Researcher: The target is the tellurite resistance methyltransferase TehB from Ignatzschineriaceae: MNAKYPIDYFHTTYGLTMPHTDIVKAAELITPCAAFDLGCGQGRNSLFLSSLGFEMTSRDVNPRSIDFLKDVMAKEHITNIDAAEYDINTANITGMYDFIFSTVVFMFLQADRVPAIIENMQTHTRAGGYNLIVSAMDTEKYPCDQGFSFTFKEGELQDYYKDWEILQYNEEVGELHRLDKDGNRVKLQFATMLAQRTA

The starting design is an 89-residue minibinder: RSFDFEDVRDFLEDLLEIDDDEEFRDDVEEVLDFLEENRDDREDISSIRRILFDSFFPGSDGSFSSLSAGGLSSDEARQIIRQLKRFME

How does it sit?

Modeller: All structures and binding outcomes here are computed, not measured. The binder's third helix lies against target residues including R44, N62, F108 and F148. Its fourth helix meets the target around Y14 and Q42, while its strands and loops reach target T21, H177 and F190.

Researcher: Would R50F strengthen the binder's grip?

Modeller: No, the predicted grip is far weaker. In the third helix, arginine forms a salt bridge with target D60 and hydrogen bonds to the backbone of target G39, T103 and V104. Phenylalanine can do neither, which may explain why the mutant has no reliable placement.

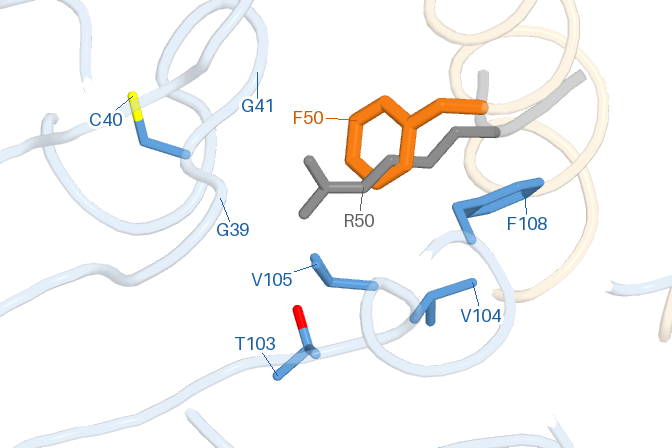
R50F near target G39, T103 and V104, with the old side chain gray, the new one orange and target residues blue. Here and below, any dashes link polar atoms that lie close in one sampled model; the discussion ignores those that don't recur across predictions.

Researcher: Should S46V with F87E go into affinity maturation?

Modeller: No, the pair is predicted to undermine binding badly, leaving the pose uncertain. Binder S46 only grazes target F108, whereas F87, in the fourth helix, rests against target Q42, N62 and R64. Losing that ring may be costly, but neither substitution is isolated.

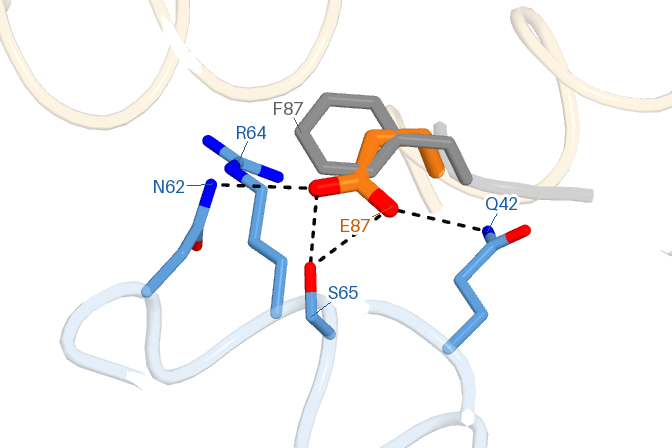
F87E beside target Q42, N62 and R64.

Researcher: Suppose someone swapped in S55N. An upgrade?

Modeller: No, a predicted downgrade. This third-helix serine just brushes target T17, and the mutant finds no convincing pose. So little contact doesn't explain the loss.

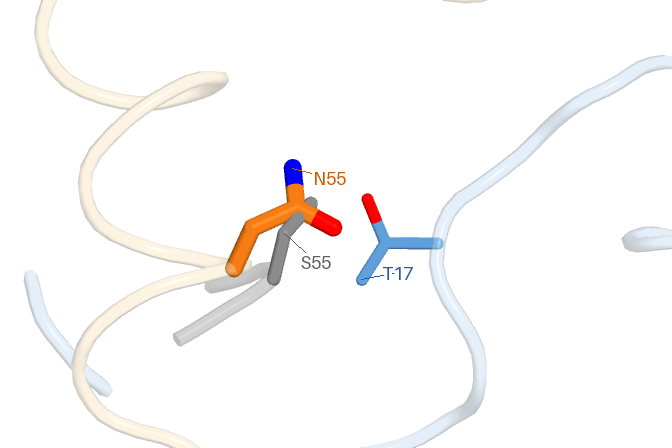
S55N beside target T17.

Researcher: Does the D54E mutant enhance binding?

Modeller: Yes, it enhances modelled binding. This third-helix position keeps its salt bridge with target R44, adding a hydrogen bond to target T17 and packing against V104. The longer side chain probably gives the same charge better reach. D54E is carried forward.

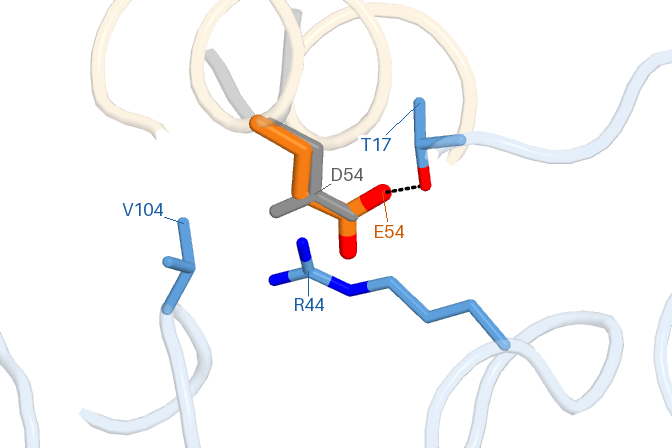
D54E among target T17, R44 and V104.

Researcher: Verdict on D44A?

Modeller: Strongly detrimental, by prediction. Binder D44, in the third helix, hydrogen-bonds to target N62 and pairs with target R64. Alanine loses both interactions, and neighbouring binder E43 loses its backbone bond to N62, suggesting the aspartate steadies this region.

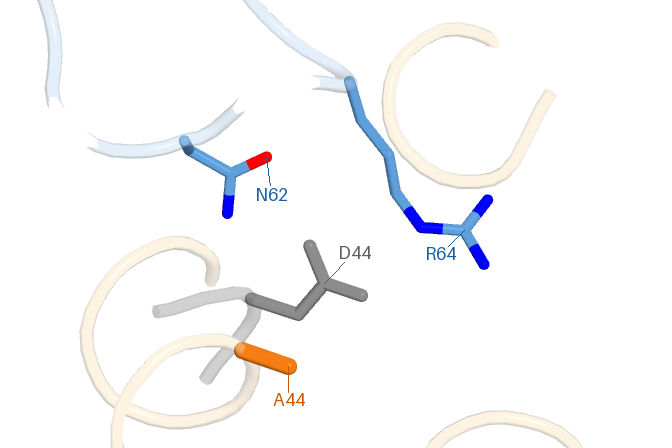
D44A facing target N62 and R64.

Researcher: Does F87W favour binding or disfavour it?

Modeller: It disfavours predicted binding. Tryptophan keeps the packing against target Q42 and R64 and even adds a hydrogen bond to target S65. Binder E43 stops packing against target N62, but the contacts offer no clear explanation.

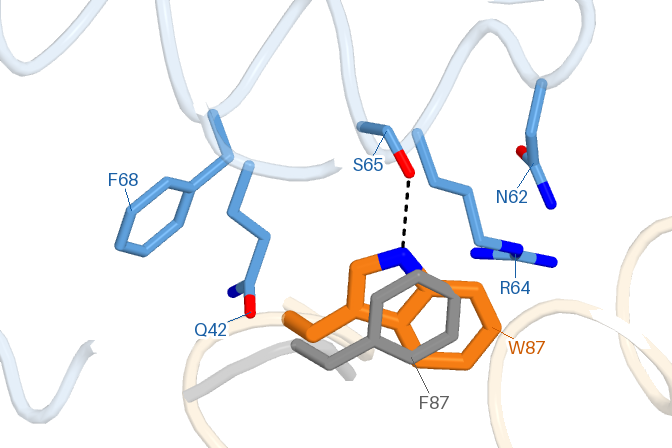
F87W near target Q42, R64 and S65.

Researcher: Would S46I with F57D strengthen the grip?

Modeller: Yes, the computed grip strengthens. Isoleucine contacts target F108, as serine did. In the first strand, position 57 leaves target G174, L176 and F190 to hydrogen-bond with T21, despite the nearby negative charge of target D22. Binder F56 takes up contact with G174 and L176, perhaps compensating for the lost ring. Both substitutions stay, with the credit unresolved.

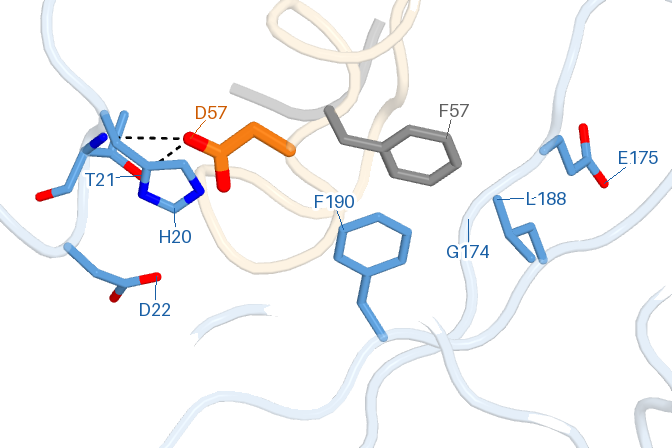
F57D with target H20, T21, D22 and F190.

Researcher: Should E43Q, P58R and L67F go into affinity maturation?

Modeller: Yes, together they are expected to boost binding. Q43 keeps glutamate's contacts with target V61 and N62. In the first strand, R58 trades proline's packing for a salt bridge with target E172. Loop residue F67 meets target H177, where leucine had no lasting contact, and binder D7 gains a salt bridge with target R178. Any of these could contribute, and all three substitutions join the best design so far.

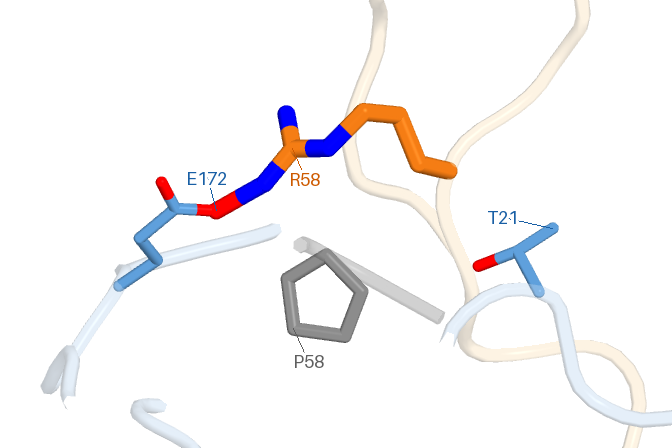
P58R near target T21 and E172, with the old binder laid onto the new pose.

Researcher: Suppose someone swapped in D44E, F56I and F64H. An upgrade?

Modeller: No, a modelled downgrade. Binder E44 preserves aspartate's contacts, but loop residue I56 no longer reaches target E175 or L188. In the second strand, H64 gives up phenylalanine's packing around target G174 and F190 and its backbone pairing with E175. Thinner hydrophobic coverage is a plausible cause, though the effects can't be separated.

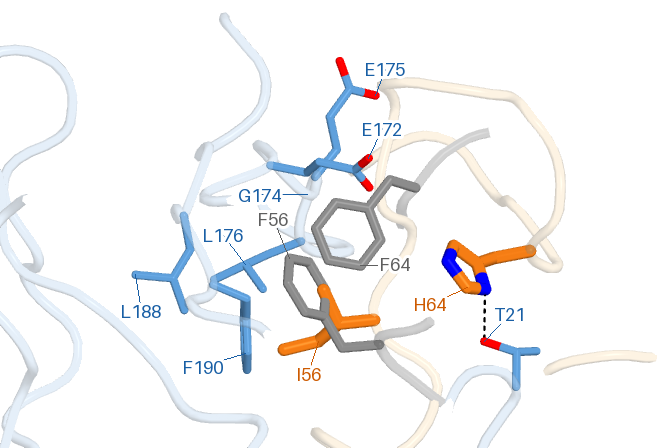
F56I and F64H near target G174, E175, L188 and F190.

Researcher: Does the mutant with F53R and F87T enhance binding?

Modeller: No, predicted binding falls sharply, and no dependable pose emerges. Binder F53, in the third helix, nestles among target M107, F148, L176 and L188, a greasy setting probably unsuited to a charge. Threonine also removes the ring at binder position 87, so either could be responsible.

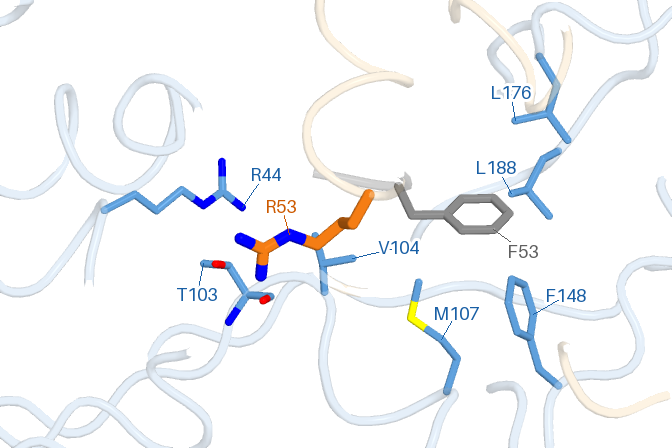
F53R near target M107, F148, L176 and L188, with the mutant laid onto the earlier design's pose.

Researcher: Verdict on D44T with Q79F?

Modeller: Detrimental, as computed. Threonine keeps the hydrogen bond to target N62 but loses the salt bridge with R64. In the fourth helix, F79 still touches target H11 and adds G15. The missing charge may matter, as with D44A, although the pairing prevents a firm conclusion.

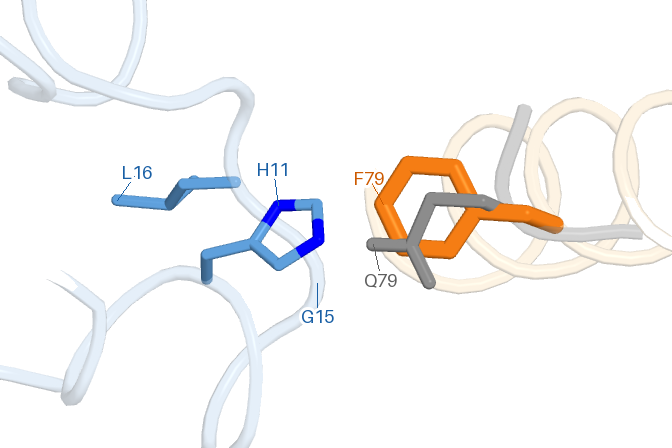
Q79F beside target H11, G15 and L16.

Researcher: Does F56L favour binding or disfavour it?

Modeller: It disfavours binding in the prediction. Phenylalanine spans target G174, E175, L176, L188 and F190, while leucine holds no stable contact. Binder D57 and F64 also lose hydrogen bonds to the target backbone. Hydrophobicity alone seems insufficient here without the broad ring.

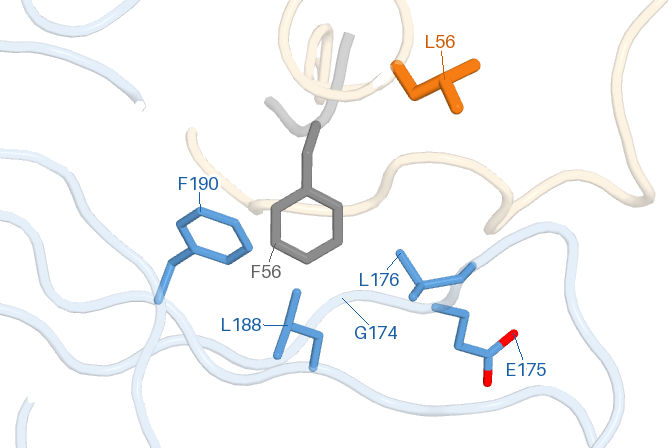
F56L near target L176, L188 and F190.

Researcher: Would D57Y with F87A strengthen the grip?

Modeller: No, the modelled grip weakens. Tyrosine lies against target H20, V134 and F190 but forfeits aspartate's hydrogen bonds to T21, and alanine scarcely reaches target Q42 and R64. The salt bridges from binder D7 and R58 also disappear. Either substitution could be to blame.

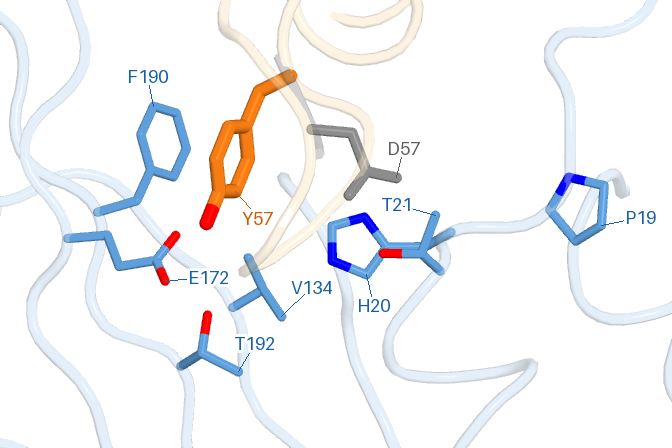
D57Y among target H20, T21, V134 and F190.

Researcher: Should F11L with R50K go into affinity maturation?

Modeller: No, they are expected to undermine binding. In the first helix, L11 loses phenylalanine's contact with target H177. K50 still touches target F108, but lacks arginine's backbone hydrogen bonds and its bridge to target D60, and sits near the positive target R44. Charge alone probably can't replace arginine, though F11L may contribute.

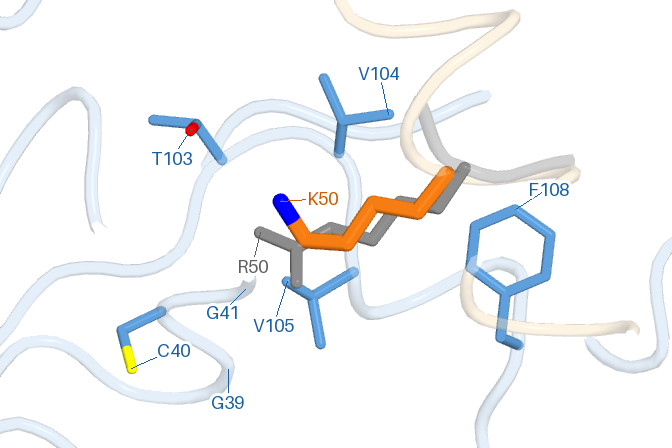
R50K near target G39, T103, V104 and F108.

Researcher: Suppose someone swapped in F67E. An upgrade?

Modeller: No, a computed downgrade. Glutamate loses the ring's contact with target H177, binder F11 also leaves that histidine, and binder F64 loses its backbone pairing with target E175. The ring may help seat this whole stretch.

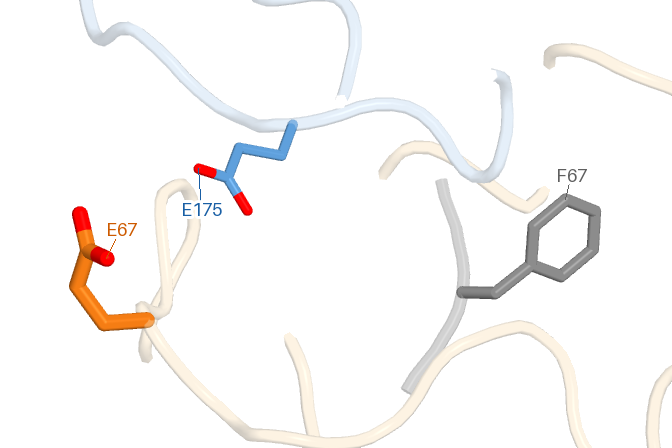
F67E near target E175, with the old binder laid onto the new pose.

Researcher: Does the mutant with Q43A and E54D enhance binding?

Modeller: No, it greatly reduces predicted binding. Alanine retains the backbone bond to target N62 but loses V61. Aspartate keeps the bridge to target R44 but loses the hydrogen bond to T17, and binder F56 shifts off target G174, E175 and L176. That fits the earlier D54E result, though Q43A may share responsibility.

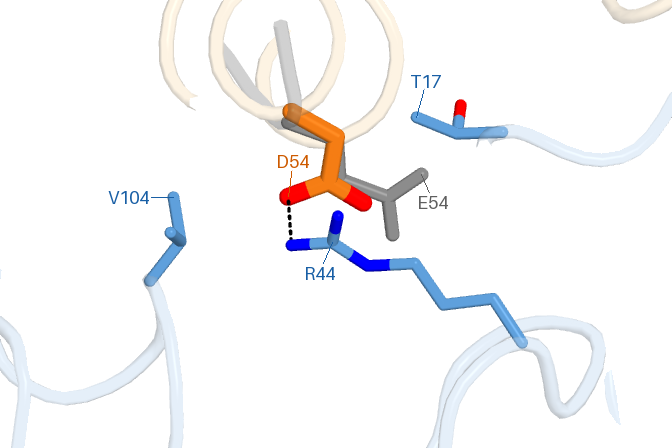
E54D among target T17, R44 and V104.

Researcher: Which design comes out best overall?

Modeller: The one carrying E43Q, S46I, D54E, F57D, P58R and L67F, predicted to bind far better than the start, with a confidently modelled interface: RSFDFEDVRDFLEDLLEIDDDEEFRDDVEEVLDFLEENRDDRQDIISIRRILFESFDRGSDGSFSSFSAGGLSSDEARQIIRQLKRFME

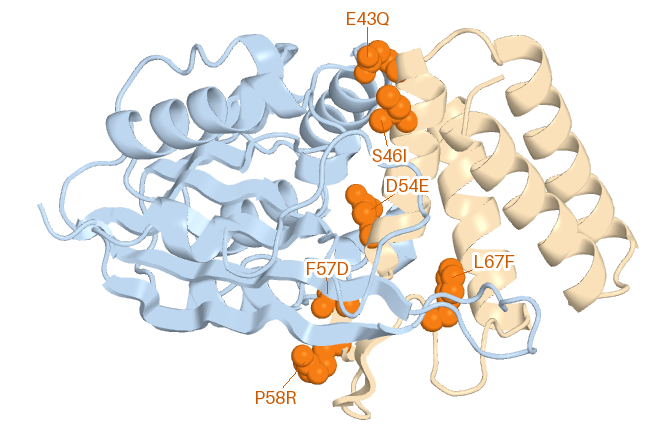
The whole final complex, with the target pale blue, the binder pale orange and side chains that differ from the start as orange spheres.

Researcher: What does this target want from a binder?

Modeller: The predictions favour precisely fitted charges along the binder's third helix: arginine at 50 for target D60 and the nearby backbone, aspartate at 44 for target N62 and R64, and glutamate at 54 for target T17 and R44. They also favour phenylalanine at binder position 56 for the patch around target L176 and F190, at 67 for target H177, and at 87 for target Q42 and R64.

Support for binder F53 and F64 on hydrophobic surfaces, I46 by target F108, D57 by target T21 and R58 by target E172 comes only from combined substitutions. The predictions argue against stripping the third helix's charged contacts, trading interface rings for smaller or charged side chains, or placing asparagine at 55. Even similar side chains, such as leucine at 56 or tryptophan at 87, are expected to weaken binding.